# Mutating a minibinder against a ProQ/FINO family protein

The target was a ProQ/FINO family protein from Enterobacteriaceae.

Target sequence: MKKYSLPGVSAPQHTEAPTQDSSPTAARKPLSKRQRKNRKYHRNWLARLAKMWPQAFDLQNPRPLAVGIMDAIAAELNAMGIGGLGTSRIAVHHHTTRINYLRALAAGGPRYNLHGEPEGEVTAEQQQRAAETLKAIAEKIGMSVNEGEP

Starting binder sequence: QLDAIRAAIRAAIEAMPEDAKEEDDDDFSLFDALMRAIEDLSDDDDDDDDDEDDDEYFYRLMRKNPGFGALMYFFDNDFDSFIAALAALAAQ

Computed backbone of the complex, before any changes:
């Protein structure tokens, strides 16, 4: 689906508008109405994914997913004659970037397919990269990586 | 396109402590933080589309952020590497 999605020949003649002053407030802007709605979309799509395939998407106790999970989702949606592949893709990205999923991936072990059956393994390289990513995120947000909490 | 993705990732990482406060730790995800940062950076105010369906939202997101869309699609069968790539981009 990739194409140069340039919106035509609209060359922005920028830079004459008075630039706004510096960003005086250091705090984040409050979430806009659209941003709150988008967050709700993402959460609803993840919940629906977990409802459709609860053996693969246990949100409370996640396990590493099989490498081909997205292809399996596509095949099952097609067999059911329903859409939702794009939102399922978003939901899987949401799920796999959650802290508890990263912990499961860093622990290593088997991967599980759409029906909760073992299919593949987390390689040592993948496991180490997950642990490094988890550590980097935890340092940014002040969270413990392991049970070594104070 | 890479520069825009890098800026969004950096903004999302800098906002993580505040974003984590808004969510329980088990619900916090880098994807949500990144999506919020992308919307903040785009300076787009089209938040009146209440009847947008799921595919319309997804397509609009990919159209406004083609580098991010390509990146996400590239990791379609390697989701574990996706967050590692984001972290590596943020570390530059």
């Amino acid at each position: 689906m990739k194409k140069y999605s340039l919106p035509g020949v609209s060359a922005p003649q920028h830079t004459e508008a008075p630039t706004q002053d510096s960003s005086p407030t250091a705090a984040r802007k409050p979430l806009s109405k659209r941003q709150r709605k988008n967050r709700k979309y993402h959460r609803n799509w993840l919940a629906r994914l977990a409802k459709m395939w609860p053996q693969a998407f246990d949100l409370q106790n996640p396990r590493p997913l099989a490498v081909g999970i997205m292809d399996a989702i596509a095949a099952e949606l097609n067999a059911m004659g329903i859409g939702g592949l794009g939102t399922s893709r978003i939901a899987v990205h949401h799920h796999t970037t959650r802290i508890n999923y990263l912990r499961a991936l860093a622990a290593g072990g088997p991967r599980y397919n759409l029906h909760g059956e073992p299919e593949g393994e987390v390689t040592a390289e993948q496991q180490q990269r997950a642990a490094e990513t988890l550590k980097a995120i935890a340092e940014k947000i002040g969270m413990s990586v392991n049970e070594g909490e104070p | 396109q890479l520069d825009a993705i890098r800026a969004a990732i950096r903004a999302a990482i800098e906002a993580m402590p505040e974003d984590a406060k808004e969510e329980d730790d088990d619900d916090f995800s880098l994807f949500d933080a990144l999506m919020r940062a992308i919307e903040d950076l785009s300076d787009d105010d089209d938040d009146d589309d209440d009847d947008e369906d799921d595919d319309e939202y997804f397509y609009r997101l990919m159209r406004k952020n083609p580098g991010f869309g390509a990146l996400m699609y590239f990791f379609d069968n390697d989701f574990d590497s996706f967050i590692a790539a984001l972290a590596a981009l943020a570390a530059q």

All structures and outcomes below were computed predictions, and none was measured.

## 1. Phe28Glu + Asp32His

Phe28Glu + Asp32His gave what was predicted to be a far poorer binder than its parent, the starting design. In the parent, loop residue Phe28 lay against target Ile99, their backbones hydrogen-bonded, and Asp32 in helix 2 hydrogen-bonded to target His42 and His94. The variant could not be placed reliably on the target, so its contacts were unknown. Losing either the hydrophobic ring or the carboxylate could have been responsible. Neither mutation was kept.

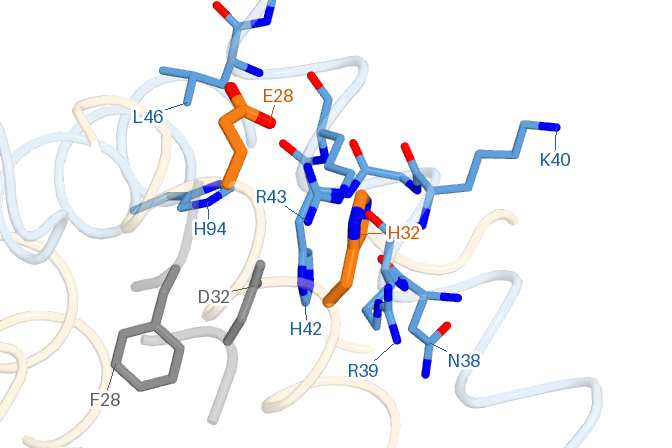
Asp32His and Phe28Glu laid onto the parent's pose, with old side chains gray, new ones orange and target residues, including Arg39, His42, Arg43 and His94, blue. Dashes in these pictures mark polar contacts in a single prediction; a bond that most other predictions lack is treated as absent in the text.

## 2. Asp26Tyr

When Asp26Tyr was made, predicted binding went down sharply. In the parent, this loop residue had hydrogen-bonded through its backbone to target Arg98. Tyrosine could in principle do the same, and the variant had no dependable bound structure to explain the loss. A small acid may simply have suited this basic surroundings better than a bulky ring. The parent was retained.

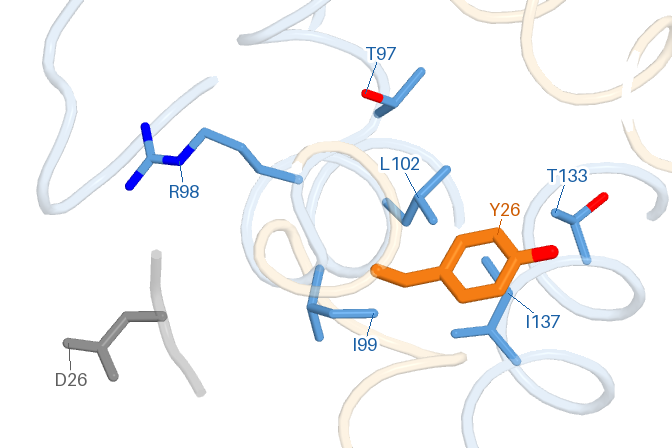
Asp26Tyr laid onto the parent's pose, near target Thr97, Arg98 and Ile99.

## 3. Phe28His + Asp76Glu

With Phe28His + Asp76Glu in place, the modelled binder appeared to underperform the parent by a wide margin. Binder Phe28 had covered target Ile99, while loop residue Asp76 had rested on target Met70 and formed a salt bridge with Arg89. No trustworthy pose emerged. Both variants that made position 28 more polar fared badly, suggesting a need for a hydrophobic side chain, although each carried a second mutation. The pair was discarded.

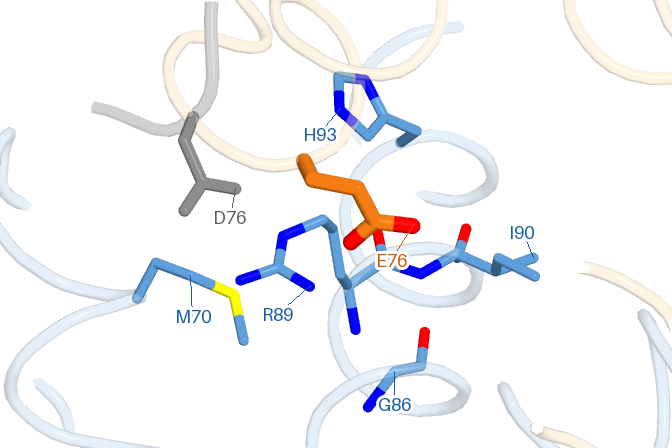
Asp76Glu laid onto the parent's pose, near target Met70, Arg89 and His93.

## 4. Phe79Pro

With Phe79Pro, the prediction was that the binder might well hold the target far more avidly. Phe79, near the start of helix 5, had touched target Ile69, Met70, Val92, His93 and Thr96. Proline packed only against Val92, but its backbone hydrogen-bonded to Thr96. Elsewhere, binder Asp32 exchanged its hydrogen bond to target His94 for a salt bridge with Arg43, and the binder's Asp50 backbone reached target Lys37.

Proline often fits the first turn of a helix, so it may have steadied helix 5, or removing the large ring may have let the binder seat better. This variant became the parent.

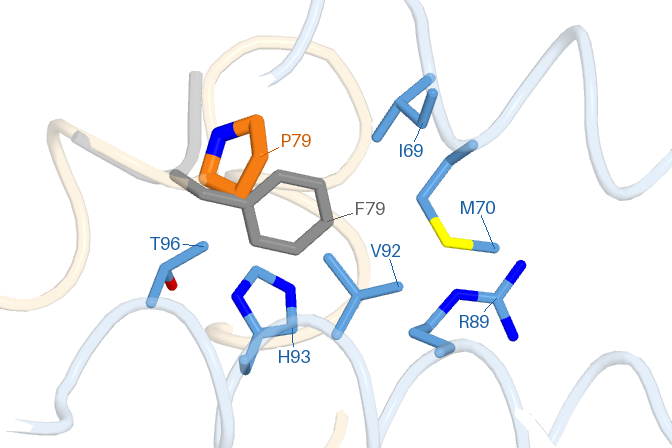
Phe79Pro among target Ile69, Met70, Val92, His93 and Thr96.

## 5. Asp25Glu + Asn77Ala

Given Asp25Glu + Asn77Ala, the variant was expected to surpass the parent in binding the target. Loop residue Asp25 had made no lasting contact, whereas Glu25 formed a salt bridge with target Arg103 and lay against Met143. Binder position 77, in another loop, only grazed target Val67 and Gly68 after the change, much as before. Glutamate's extra reach was the more visible explanation, but neither mutation was tested alone. Both were carried into the new parent, alongside Pro79.

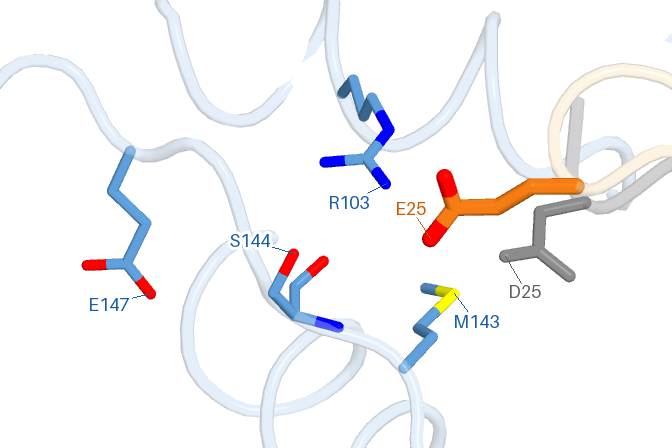
Asp25Glu with target Arg103, Met143, Ser144 and Glu147.

## 6. Asp27Glu

The mutation Asp27Glu was made, and the computed outcome for binding was essentially no change. In the current parent, this loop aspartate only brushed target Arg98, and glutamate found no stable partner. Salt bridges from binder Asp32 to target Arg39 and from binder Asp50 to target Lys33 disappeared at no evident cost, suggesting that neither was essential. The mutation was not kept.

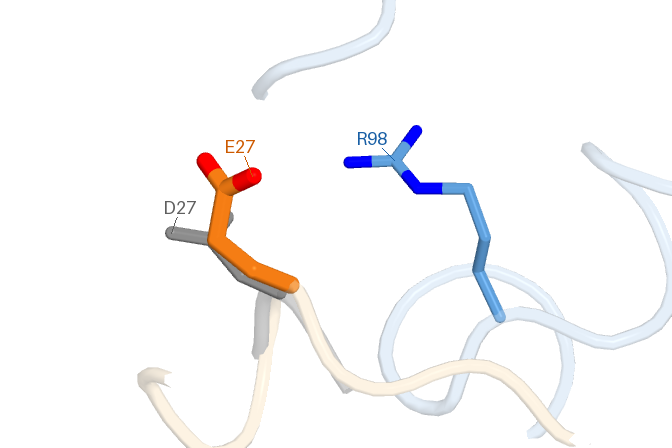
Asp27Glu beside target Arg98.

## 7. Met72Gln + Leu86Val

Met72Gln + Leu86Val yielded a binder predicted to be much poorer than the parent. Met72 in helix 4 had lain across target Arg89, Ile90 and His93, with a backbone hydrogen bond to His93. Glutamine kept only a glancing contact with Arg89, so its polar amide seemed a poor substitute for methionine's nonpolar surface. Binder position 86 in helix 5 had no stable target contact in either form, although valine might have weakened that helix. Both mutations were dropped.

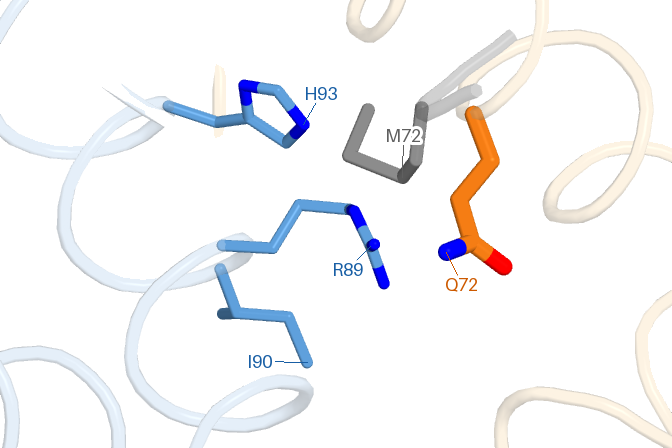
Met72Gln with target Arg89, Ile90 and His93.

## 8. Pro17Glu

Once Pro17Glu was introduced, modelled binding went down. Pro17 in helix 1 had rested against target Lys140, while glutamate lay against target Ile141 and formed no salt bridge with the lysine. An unpaired charge beside a hydrophobic residue may have been unfavorable, or proline may have shaped the helix usefully. The parent stood.

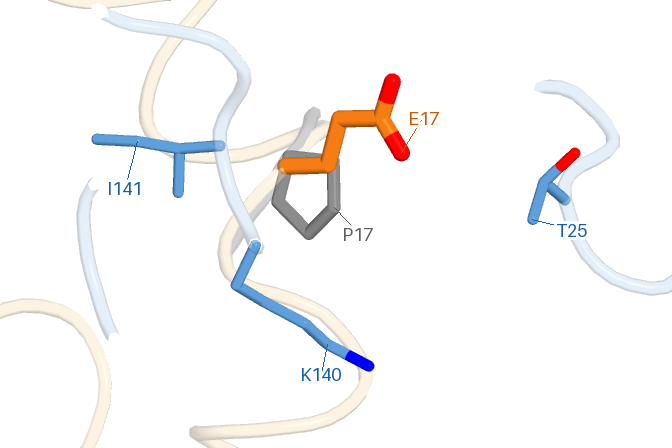
Pro17Glu near target Thr25, Lys140 and Ile141.

## 9. Phe31Gln + Ile83His

With Phe31Gln + Ile83His in place, the binder appeared in the prediction to underperform the parent severely. Phe31 in helix 2 had nestled among target His42, Ile90 and His94. Glutamine hydrogen-bonded to the Ile90 backbone and touched target His93 and His94, but left His42. In helix 5, His83 still met target Leu102 and Thr133 and added Ala130, but lost isoleucine's contacts with Thr97 and Ile137.

Each mutation put a polar group where a hydrophobic one had packed, and this variant could not separate their effects. Neither was retained.

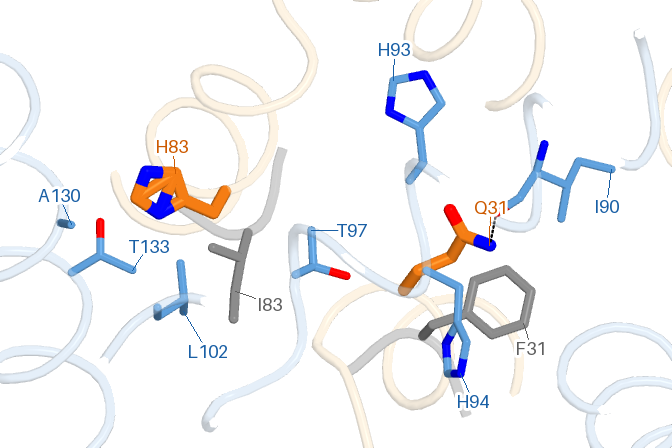
Ile83His and Phe31Gln with target Ile90, His93, His94, Thr97, Leu102 and Thr133.

## 10. Asp50Glu

Given Asp50Glu, the variant was expected to roughly equal the parent in binding. In the binder's long acidic loop, a salt bridge from Asp50 to target Lys33 gave way to a hydrogen bond from the Glu50 backbone to target Lys37. The charge was conserved, and this basic stretch of the target seemed to accept either length of acid. The parent kept Asp50.

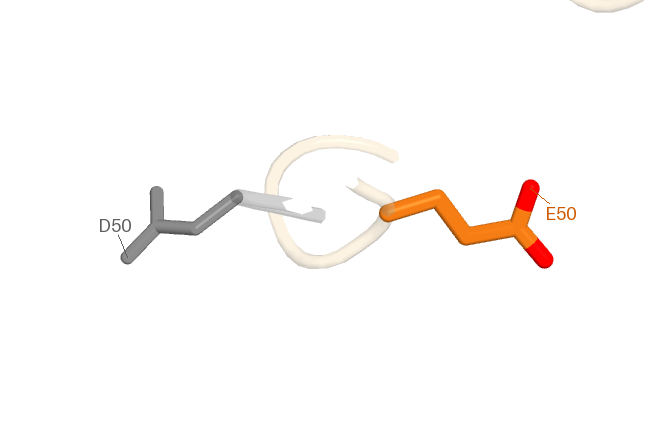
Asp50Glu with the parent laid onto the variant's pose and no target residue near enough to draw.

## 11. Glu52Asp

The binder received Glu52Asp, and the predicted outcome for binding was a steep decline. The backbone of loop residue Glu52 had hydrogen-bonded to target Lys37 and Tyr41, whereas aspartate scarcely reached Tyr41. Farther away, binder Pro17 lost contact with target Lys140. Because the charge was unchanged and the lost bonds involved the main chain, aspartate may have favored a different loop shape. The mutation was set aside.

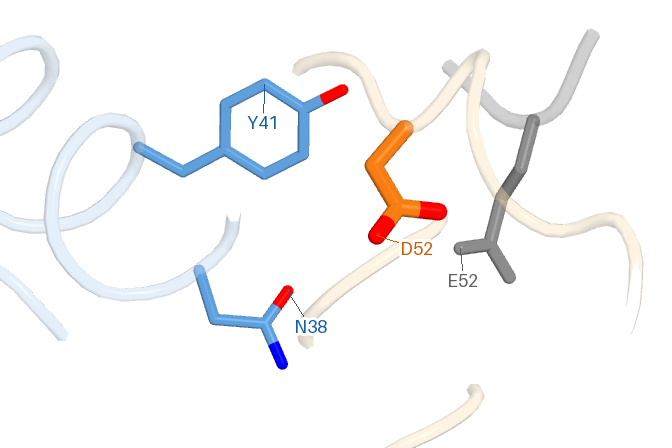
Glu52Asp near target Asn38 and Tyr41, with the parent laid onto the variant's pose.

## 12. Asp27Glu + Tyr57Arg

Asp27Glu + Tyr57Arg produced what was computed to be a far poorer binder than the parent. Tyr57 in helix 3 had fitted against target Asn38, Tyr41, His42 and Trp45 and hydrogen-bonded to His42. Arginine hydrogen-bonded to Asn38 and still touched Tyr41, but lost His42 and Trp45. Binder position 27 remained at the fringe of target Arg98.

Since Asp27Glu alone had been neutral, Tyr57Arg was the probable cause. A flexible cation presumably suited this aromatic patch on a basic helix less well than a flat ring did. The parent was unchanged.

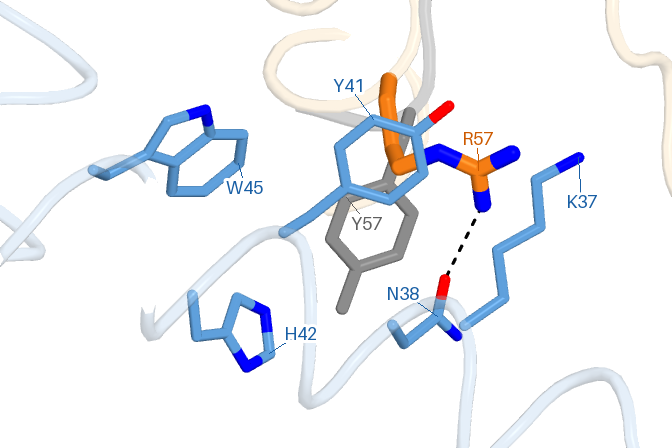
Tyr57Arg with target Asn38, Tyr41, His42 and Trp45.

## 13. Asp54Asn + Tyr73Val

When Asp54Asn + Tyr73Val was made, expected binding fell a long way. In helix 3, Asn54 preserved aspartate's hydrogen bond and packing with target Trp45 but no longer touched Tyr41. In helix 4, Val73 still met target Arg89, as tyrosine had. Binder Asp32 also lost its salt bridges to target Arg39 and Arg43. The modest local changes did not fully explain so large a decline, though the lost negative charge or the smaller surface against Arg89 could have contributed. Neither mutation was carried forward.

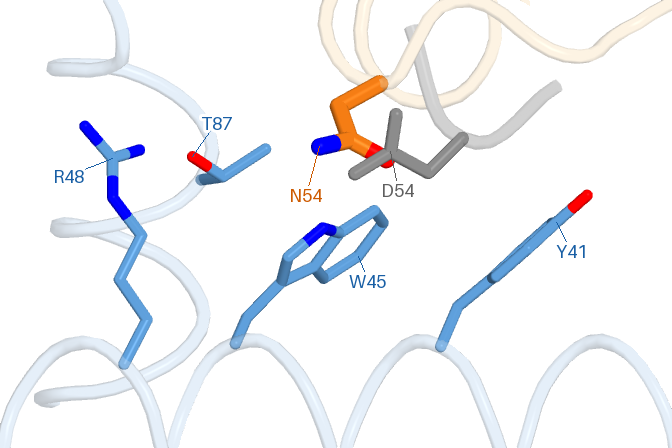
Asp54Asn with target Tyr41, Trp45, Arg48 and Thr87.

## 14. Phe31Gln

With Phe31Gln alone, the modelling suggested that the binder might well bind far less avidly. As in variant 9, glutamine hydrogen-bonded to the backbone of target Ile90, touched His93 and His94, and kept the main-chain bond to Thr97. The ring's packing against target His42 and Ile90 was again lost. This mutation was therefore sufficient for a large decline, probably because a new hydrogen bond could not replace the aromatic packing. The effect of Ile83His remained unknown, and Phe31 stayed.

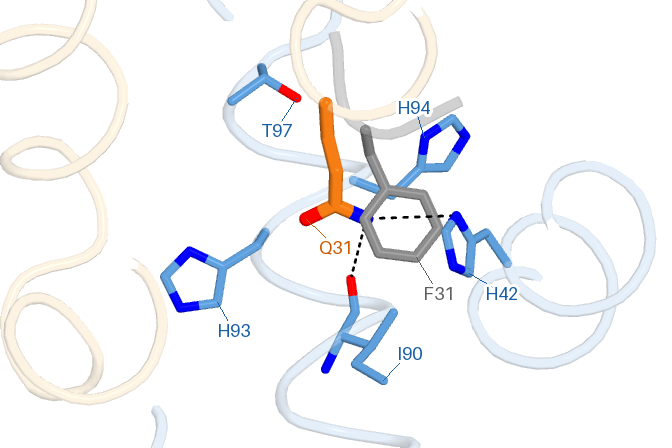
Phe31Gln among target His42, Ile90, His93, His94 and Thr97.

## 15. Glu14Asp + Met35Glu

Given Glu14Asp + Met35Glu, the variant was expected to fall far short of the parent in binding. Position 14 in helix 1 lost only a faint contact with target Lys140. In helix 2, Glu35 kept methionine's contact with target His42 and added a hydrogen bond to Asn38. Elsewhere, binder Glu18 left target Arg28, and binder Glu52 lost its backbone bond to target Tyr41. Partly burying a carboxylate may have cost more than the new bond returned, although Glu14Asp could also have weakened helix 1. Both were discarded.

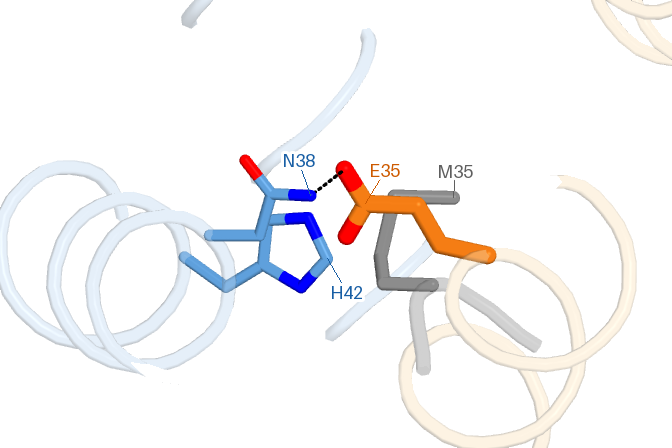
Met35Glu beside target Asn38 and His42.

## The best design and what the target favored

The best design was variant 5, carrying Asp25Glu + Asn77Ala + Phe79Pro. It was predicted to bind far better than the starting design, with a confidently modelled interface.

Final binder sequence: QLDAIRAAIRAAIEAMPEDAKEEDEDDFSLFDALMRAIEDLSDDDDDDDDDEDDDEYFYRLMRKNPGFGALMYFFDADPDSFIAALAALAAQ

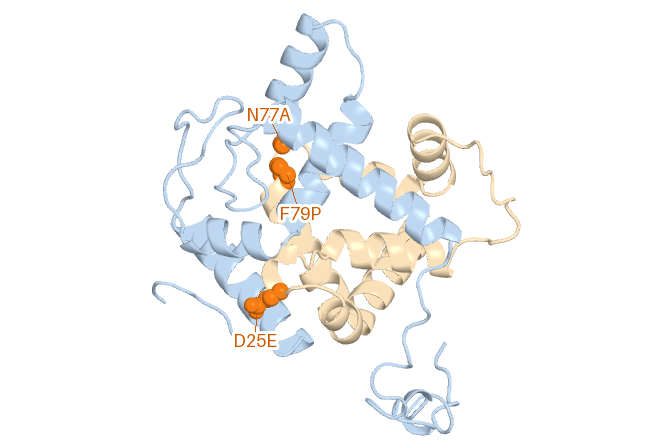
The final complex, with the target pale blue, the binder pale orange and the side chains of Glu25, Ala77 and Pro79 as orange spheres.

The predictions favored aromatic and hydrophobic side chains against the target's helices. The clearest cases were binder Phe31, against target His42, Ile90 and His94, and binder Tyr57, against target Tyr41, His42 and Trp45. Paired mutations suggested similar roles for binder Phe28, Met35, Met72 and Ile83, with less certainty. Binder position 79 was the exception, where compact proline was strongly preferred to phenylalanine.

Around this core, the predictions favored acids facing the basic surface, such as binder Glu25 reaching target Arg103. Binder positions 27 and 50 accepted either acid, whereas Asp26 and Glu52 were best left alone, as was Pro17. The changes to avoid, on these predictions, were trading the core's nonpolar packing for polar or charged groups, even ones that added a hydrogen bond, and disturbing loop residues whose backbones bonded to the target.